# Tuning a helical minibinder against a Companilactobacillus transcriptional regulator

The target was a transcriptional regulator from Companilactobacillus, possibly just one domain of it. The site spanned several helices and loops, combining exposed hydrophobic side chains with both acidic and basic ones. All structures and binding outcomes here came from computational prediction, and none was measured experimentally.

Target sequence: MRANDFSTSSIFADNEYLKRAMGSKQFDLSMEIIKLERELNLSQKEAAAILNLPLDRFLKYEAGDRRIPEDRFQKVIDELSDLRDDRNGVLS

Starting binder sequence: MKKKEKEEKKLMKELKKIIKKLKKAIKEVSEESLKEIDKFEEEDDDPDEDEIDEIFELALAKIARPIMYLIFDIEDIAEELEKLQ

Backbone model:
Amino acid sequence: MRANDFSTSSIFADNEYLKRAMGSKQFDLSMEIIKLERELNLSQKEAAAILNLPLDRFLKYEAGDRRIPEDRFQKVIDELSDLRDDRNGVLS
Amino acid sequence: MKKKEKEEKKLMKELKKIIKKLKKAIKEVSEESLKEIDKFEEEDDDPDEDEIDEIFELALAKIARPIMYLIFDIEDIAEELEKLQ
Repeated sequence: MRANDFSTSSIFADNEYLKRAMGSKQFDLSMEIIKLERELNLSQKEAAAILNLPLDRFLKYEAGDRRIPEDRFQKVIDELSDLRDDRNGVLS
Repeated sequence: MKKKEKEEKKLMKELKKIIKKLKKAIKEVSEESLKEIDKFEEEDDDPDEDEIDEIFELALAKIARPIMYLIFDIEDIAEELEKLQ
């Protein structure tokens, strides 16, 4: 199987609700949040604590919950990006 | 066997394994969501589209991080395969 034969849309083709969730802007933004957590080596509990969010609320950001406005996601991304930049500045 | 062909075969095997895990995770979200929808039918109630979307969002939220790690792994492998061409 070649890489170009794989499509995420084919995995989700039978579930319209998952297609809507995973095709949203919130889902794209949640991917950035998770990438930042990975770069920072943060657990879910640690990230929630840094952001001063209850864990159950933070999990909704990770999921790309469409009930959360996009600007809230961007604020989380900005806060984690600032932490990454501060950590990189300390290490250099 | 040429070095490129061996590495490509290794990457394709890994890709298939990750896709299988992703399909399993998506199936679990769908099954959990259907159980929640069945509760509406027990109450002689029909959920609207927004309620169904919420059920799926909540089920997805429980395993969103593992699912996204699998997606990242697929993207990484696809990038490595592109470099071998």

The 85-residue binder met the target with two helices. Each step made one or two replacements in the incumbent, the best design up to that point, and was compared with it.

## Step 1: D53F/Y69W

In the binder's second helix, Asp53 formed salt bridges with the target's Arg20 and Arg66, while Tyr69 rested against its Ile34 and Arg38. The double replacement ranked lower, and the starting design stayed.

The variant could not be placed reliably on the target. Losing a carboxylate between two arginines may have hurt, but so may the bulkier tryptophan.

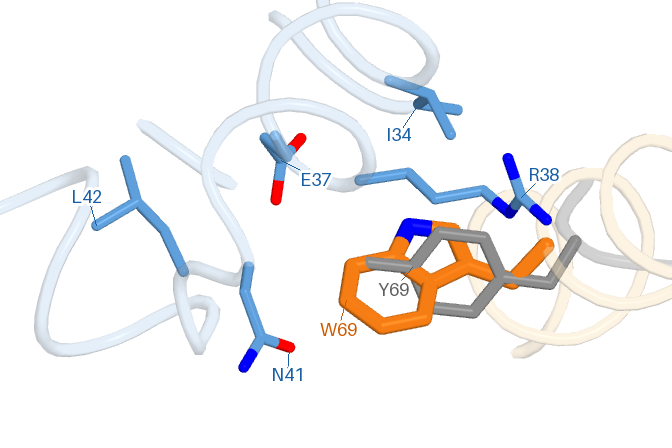
Y69W near the target's Ile34, Glu37 and Arg38, with the old side chain in gray, the new one in orange and target residues in blue. Throughout, dashed lines are the polar contacts of just the one model drawn; the discussion ignores those that don't recur across predictions.

## Step 2: E82N

Glu82, near the binder's C-terminus, had no consistent contact with the target. Replacing it with asparagine was expected to enhance affinity greatly, and this variant became the incumbent.

Asn82 only grazed the target's Ala3. Elsewhere, binder Glu49 gained a hydrogen bond to target Tyr17 and binder Ile71 reached target Met31, while binder Arg65 lost a hydrogen bond to the backbone of target Leu42. Removing a charge from an acidic stretch may have helped, but the contacts did not explain so large a gain.

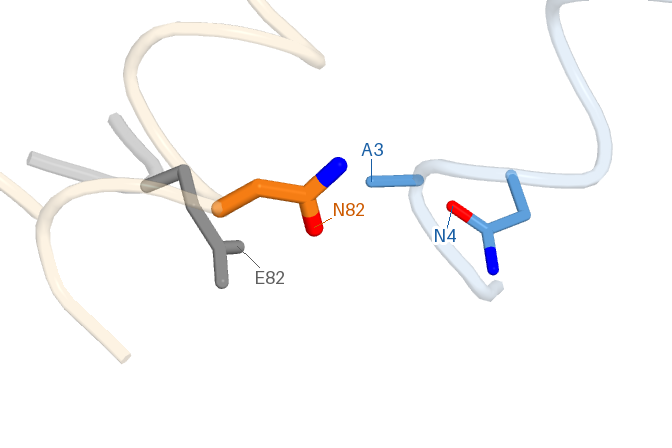
E82N beside the target's Ala3 and Asn4.

## Step 3: E57I

Binder Glu57 had a mixed environment: a salt bridge with the target's Arg66, but also a like charge close by in its Asp65. With isoleucine there, the modelled interaction got much weaker, and the replacement was dropped.

Ile57 lay against target Asp65. Binder Glu54 gained a salt bridge with target Lys60 but also approached Asp65, and binder Glu49 and Asp53 lost touch with target Tyr17. In this setting, the new contacts apparently did not repay the lost ones.

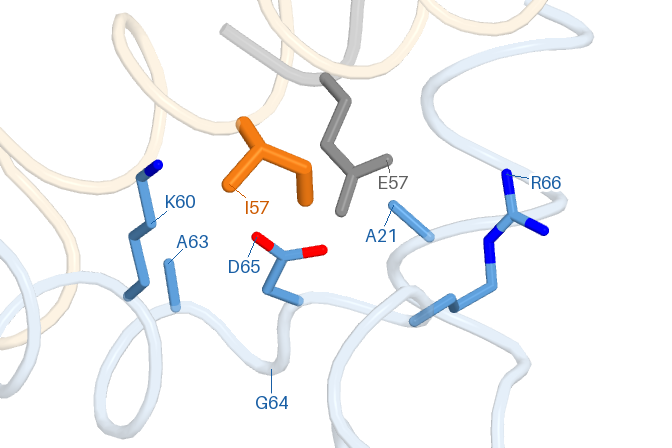
E57I near the target's Lys60, Asp65 and Arg66.

## Step 4: S30L/F56V

The binder's Ser30, in its first helix, hydrogen-bonded to target Asp14 and Asn15. Its Phe56, in the second, covered target Asn15, Tyr17 and Leu18. The pair of replacements was predicted to be very damaging.

No dependable binding geometry emerged. Leucine lacks a hydrogen-bonding side chain and valine covers much less surface than phenylalanine, so either could have loosened this patch.

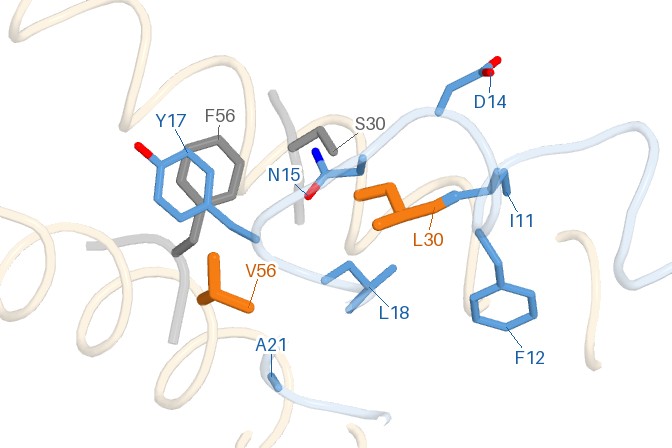
S30L/F56V around the target's Asp14, Asn15, Tyr17 and Leu18.

## Step 5: A61I/I71M

Binder Ala61 just brushed the target's Ala63, and binder Ile71 sat against its Phe27 and Met31. This variant ranked far lower than the incumbent.

Ile61 reached target Leu59, Lys60 and Ala63, whereas Met71 kept only Phe27. The salt bridge from binder Glu57 to target Arg66 disappeared, as did the contacts from binder Glu49 to target Tyr17. Extra bulk at 61 may have disturbed the fit, though its effect could not be separated from that of Met71.

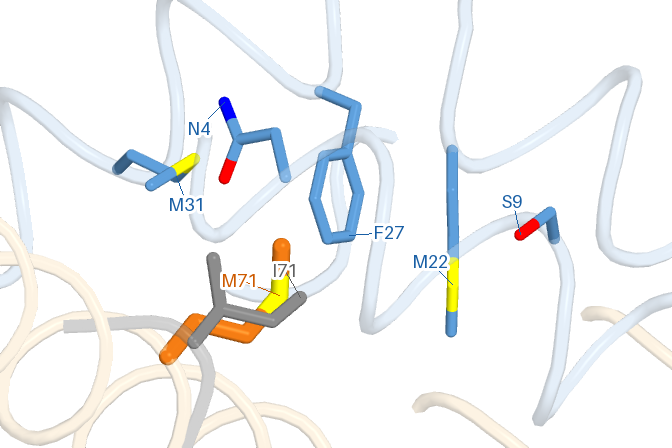
I71M near the target's Met22, Phe27 and Met31.

## Step 6: F72W/A78Y

The ring of binder Phe72 lay across target Met31, Ile34 and Lys35, while binder Ala78 made glancing contact with target Ala3 and Phe6. Enlarging both was expected to reduce affinity sharply.

The prediction did not settle on a trustworthy complex. One or both of the larger rings may have lacked room.

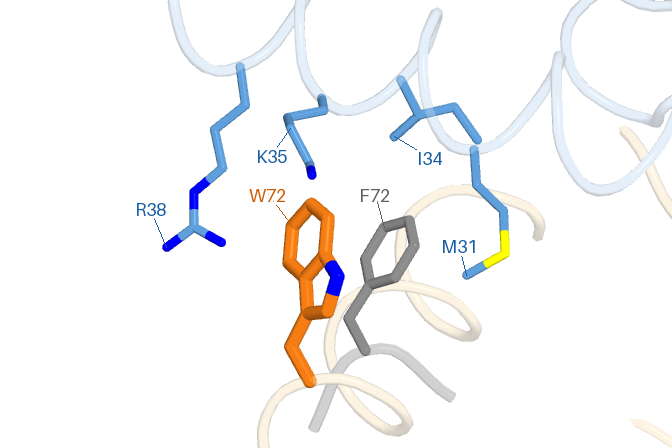
F72W beside the target's Met31, Ile34, Lys35 and Arg38.

## Step 7: D53P/I71A

Besides bridging target Arg20 and Arg66, binder Asp53 touched target Tyr17. Binder Ile71 contacted target Phe27 and Met31. The modelled interaction got far weaker with these replacements.

The binder's placement became uncertain. Proline removes the charge and tends to disrupt a helix, and alanine gives up most of isoleucine's hydrophobic surface, so both were plausible causes.

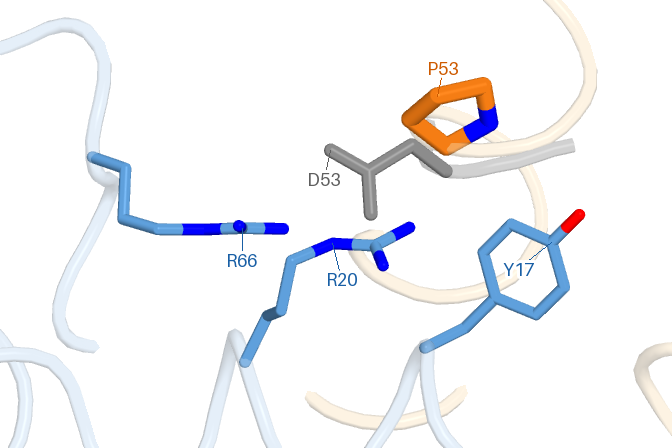
D53P near the target's Tyr17, Arg20 and Arg66, with the variant laid onto the earlier design's pose.

## Step 8: L60Y

Binder Leu60 was in contact with the target's Leu18. Tyrosine at this position was predicted to be highly damaging, and the E82N design remained the incumbent.

Tyr60 met target Phe27 and Ala63 instead. Some contacts appeared elsewhere, but binder Ile26 lost target Met22 and binder Glu49 lost target Tyr17. The rigid ring probably fitted this mostly nonpolar space poorly and displaced its neighbours.

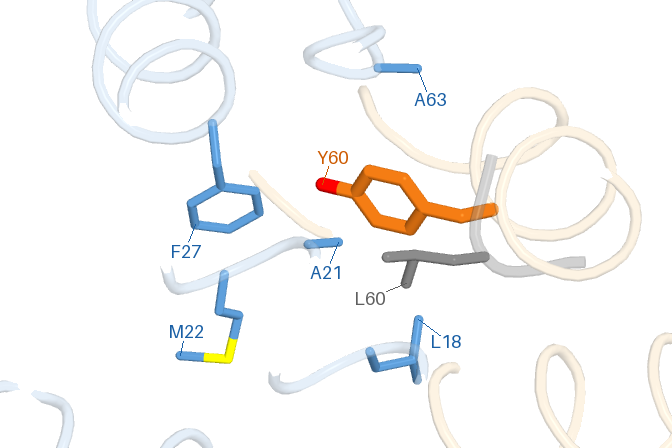
L60Y among the target's Leu18, Met22, Phe27 and Ala63.

## Step 9: F56H/A64G

Binder Phe56 covered target Asn15, Tyr17 and Leu18, and binder Ala64 sat against target Ala63. The combination ranked much lower.

There was no credible docked arrangement to inspect. Histidine is more polar than phenylalanine, and glycine both removes a methyl group and favors helices less than alanine. Either could have weakened the hydrophobic contact.

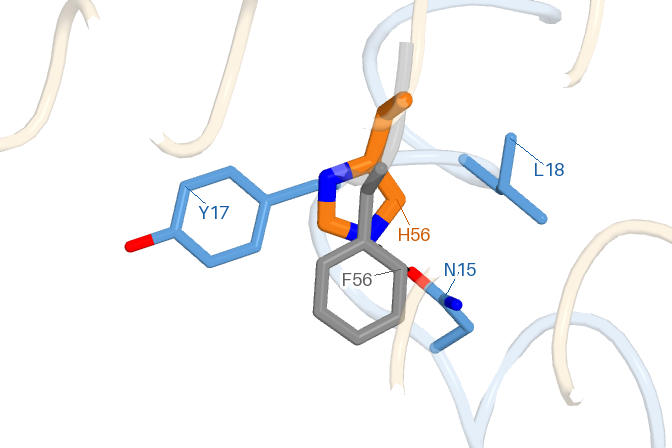
F56H next to the target's Asn15, Tyr17 and Leu18.

## Step 10: R65K/A78L

Binder Arg65 bridged the target's Glu37 and Glu62 and leaned on its Ile34 and Gln44. Binder Ala78 lightly touched target Ala3 and Phe6. These replacements were expected to reduce affinity by a wide margin.

The modelled complex was too uncertain to interpret. Lysine keeps the charge but lacks the broad guanidinium group that can engage two carboxylates. Crowding by Leu78 was another possibility.

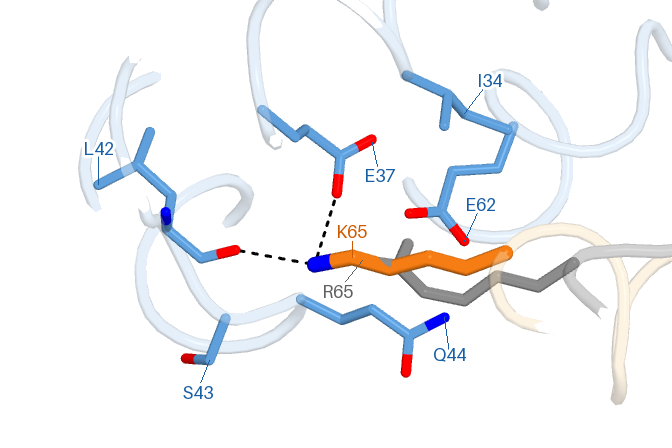
R65K near the target's Ile34, Glu37, Gln44 and Glu62.

## Step 11: L15I/F72W

Leu15, in the binder's first helix, touched target Phe6, while binder Phe72 contacted target Met31, Ile34 and Lys35. This pairing was predicted to be severely damaging.

No reliable orientation was found. Tryptophan at 72 had now appeared in two poor variants, which made it suspect, but it was never tested alone.

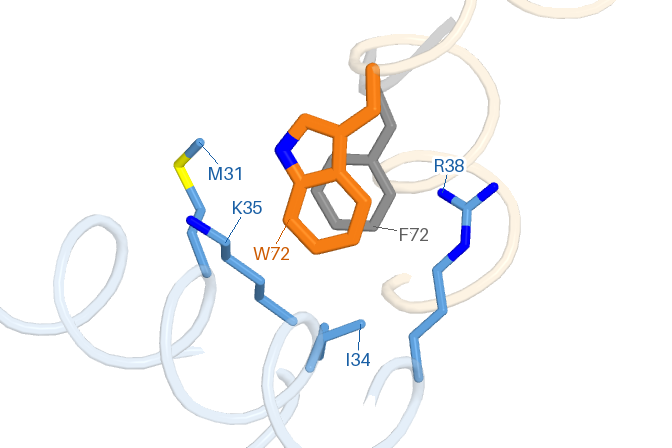
F72W near the target's Met31, Ile34 and Lys35.

## Step 12: E57I/M68G

Binder Glu57 still paired with target Arg66, close to target Asp65. Binder Met68 spread across the target's Phe27, Ser30, Met31 and Ile34. With both replaced, the modelled interaction got stronger, and this became the incumbent, retaining E82N.

The binder shifted on the target. Ile57 lay against target Lys60 and Asp65, and Gly68 only skimmed target Met31. Binder Glu54 gained a salt bridge with target Lys60, and binder Leu60 and Ala61 picked up target Ala63 and Leu59, respectively. Binder Glu49 and Ile52 let go of target Tyr17.

This variant differed from step 3 only by M68G, so glycine made the difference when Ile57 was present. Removing the methionine may have let the helix settle into a position that suited the isoleucine. Whether M68G would help alone was not tested.

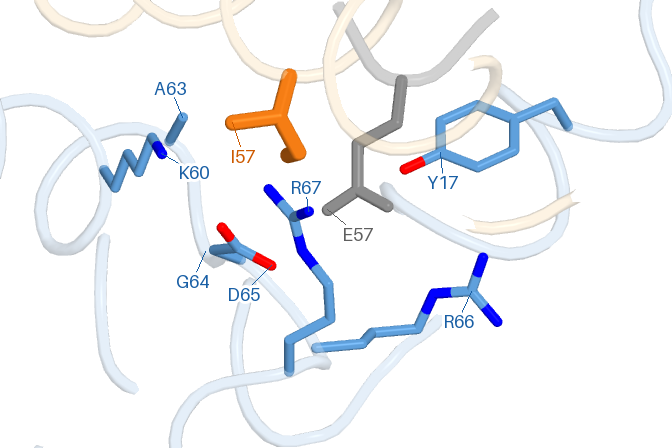
E57I near the target's Lys60, Asp65, Arg66 and Arg67.

## Step 13: R65N

In the new incumbent, binder Arg65 bridged target Glu37 and Glu62, hydrogen-bonded to the backbone of target Leu42, and touched target Ile34, Ser43 and Gln44. Asparagine ranked lower and was not kept.

Asn65 still hydrogen-bonded to both glutamates, but the other contacts were gone. A short, neutral amide apparently could not match arginine's charge and reach.

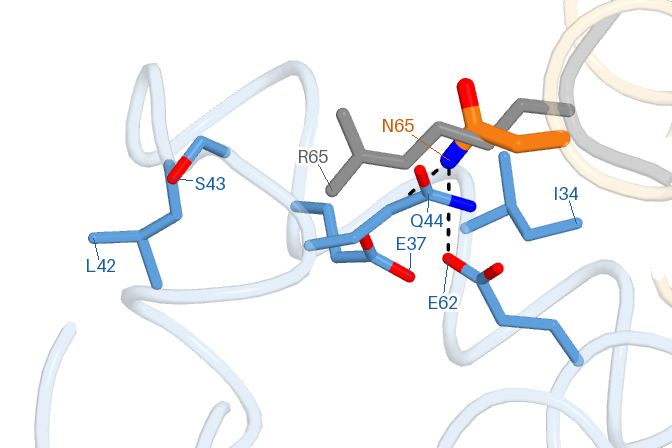
R65N near the target's Glu37, Leu42 and Glu62.

## Step 14: E54N/L60Y

Binder Glu54 formed salt bridges with target Lys60 and Arg67, and binder Leu60 now rested on target Ala63. Replacing both was expected to reduce affinity substantially.

The binder moved. Asn54 touched target Arg67 but could form neither salt bridge, and Tyr60 stayed against Ala63. Binder Ile26 traded target Ile11 and Met22 for Leu18, and binder Arg65 lost target Ile34. Both the missing charge and the added bulk may have contributed.

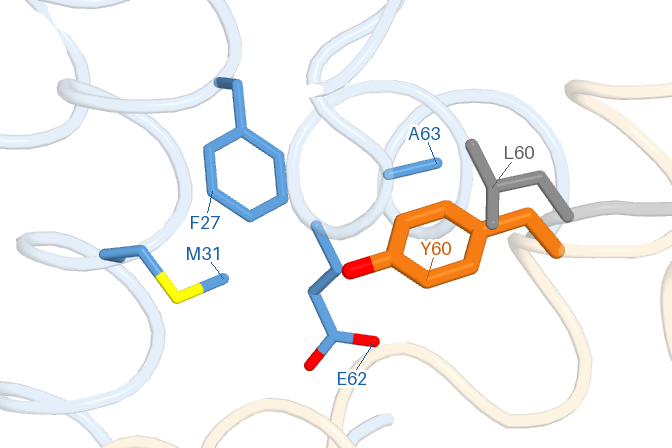
L60Y near the target's Phe27, Met31, Glu62 and Ala63.

## Step 15: S30Y/G68F

The binder's Ser30 hydrogen-bonded to target Asn15, and its Gly68 made only faint contact with target Met31. With aromatic residues at both, the modelled interaction got a great deal weaker.

Tyr30 found no lasting partner. Phe68 covered the target's Phe27, Ser30, Met31 and Ile34, as methionine once had, and the binder changed position. Refilling that space may have undone the fit from step 12, although the lost serine hydrogen bond could also have mattered.

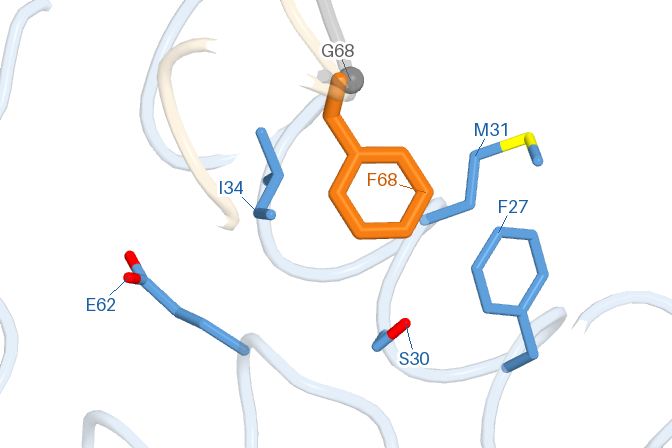
G68F against the target's Phe27, Ser30, Met31 and Ile34.

## Step 16: L60Y/A78V

Binder Leu60 contacted target Ala63, and binder Ala78 was at the very edge of contact with target Met1. The double replacement was predicted to be damaging.

Tyr60 kept Ala63, and Val78 merely grazed target Ala3. Binder Ile26, Val29 and Arg65 lost target Met22, Leu18 and Ile34, respectively. The Met22 contact vanished in every Tyr60 variant, suggesting that the ring interfered with the first helix's seating.

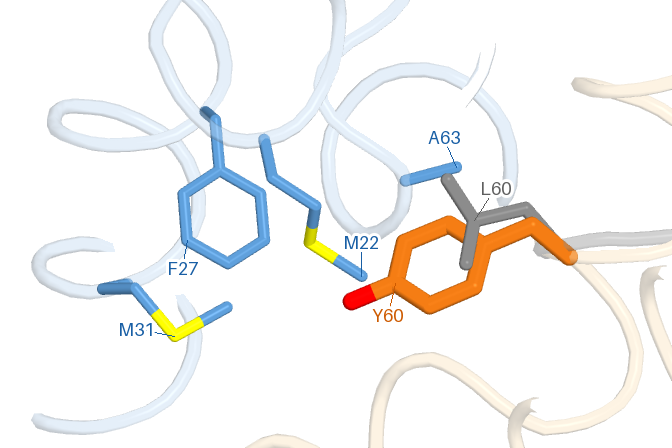
L60Y near the target's Met22, Phe27, Met31 and Ala63.

## Step 17: E8Q

Glu8, early in the binder's first helix, had no persistent target contact. Glutamine was predicted to be tolerated, ranking about level with the incumbent, which stayed.

Gln8 did not engage the target either, so this charge probably mattered little.

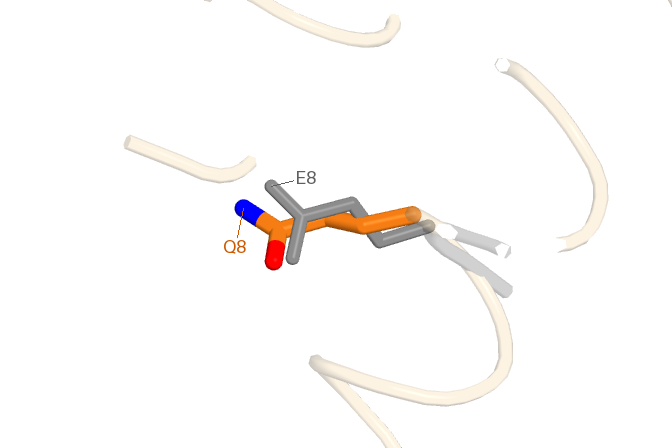
E8Q, with the old binder laid onto the new pose and no target residue close enough to be drawn.

## Step 18: L60F

Binder Leu60 again started out against target Ala63. The phenylalanine variant ranked lower.

Phe60 added contact with target Phe27, but binder Arg65 lost target Ile34 and binder Glu54 came close to the like-charged target Asp65. Since phenylalanine has no hydroxyl, the ring's size and shape were the likelier trouble with both aromatics.

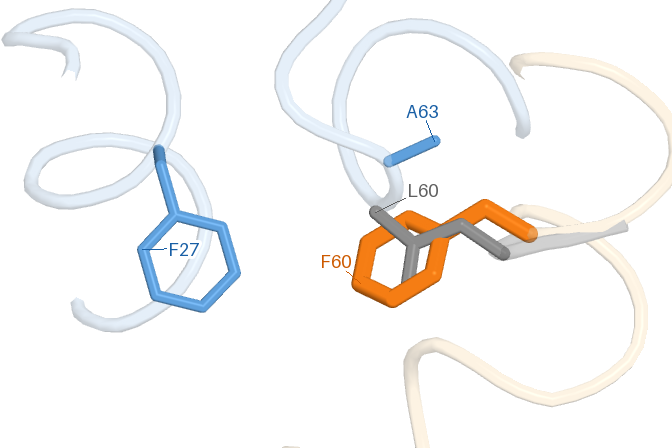
L60F beside the target's Phe27 and Ala63.

## The final design

The best design came from step 12 and carried E57I/M68G/E82N. It ranked far higher than the start, and its interface was predicted with confidence.

Final binder sequence: MKKKEKEEKKLMKELKKIIKKLKKAIKEVSEESLKEIDKFEEEDDDPDEDEIDEIFILALAKIARPIGYLIFDIEDIAEELNKLQ

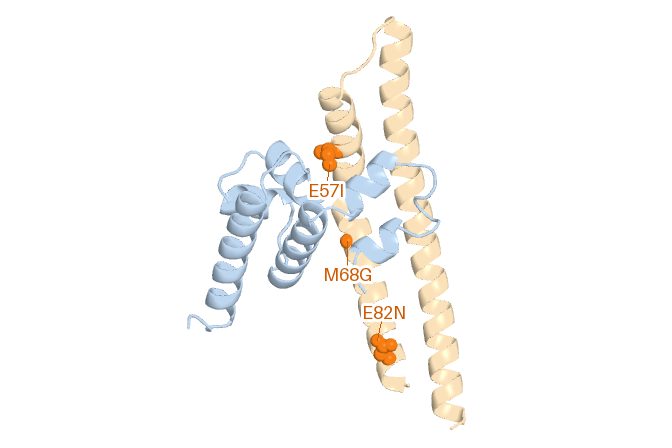
The final complex, with the target in pale blue, the binder in pale orange and the side chains that differ from the start as orange spheres.

## What this target wants from a binder

The predictions favored hydrophobic side chains of matching size. Binder Ile26, Val29 and Phe56 covered the target's patch of Ile11, Phe12, Tyr17, Leu18 and Met22. Binder Tyr69, Ile71 and Phe72 covered the surface around target Phe27, Met31 and Ile34. Near target Leu59 and Ala63, the model preferred leucine to an aromatic at binder position 60, with alanines retained at 61 and 64.

Among polar contacts, the predictions favored a long, positive arginine at binder position 65 for target Glu37 and Glu62. The best design also kept binder Glu54 for target Lys60 and Arg67, binder Glu75 for target Lys35, and a small hydrogen-bonding serine at binder position 30 for target Asn15, though none of these was tested alone. Asparagine was preferred to glutamate at binder position 82, for unclear reasons.

The predictions argued against aromatics at binder position 60 and against Ile57 without the space opened by Gly68. Paired replacements also cast doubt on shrinking Phe56, replacing Asp53, or enlarging positions 72 and 78. Adding bulk to gain contacts repeatedly cost contacts elsewhere, so the model rewarded the fit of the whole helical face over that of any one side chain.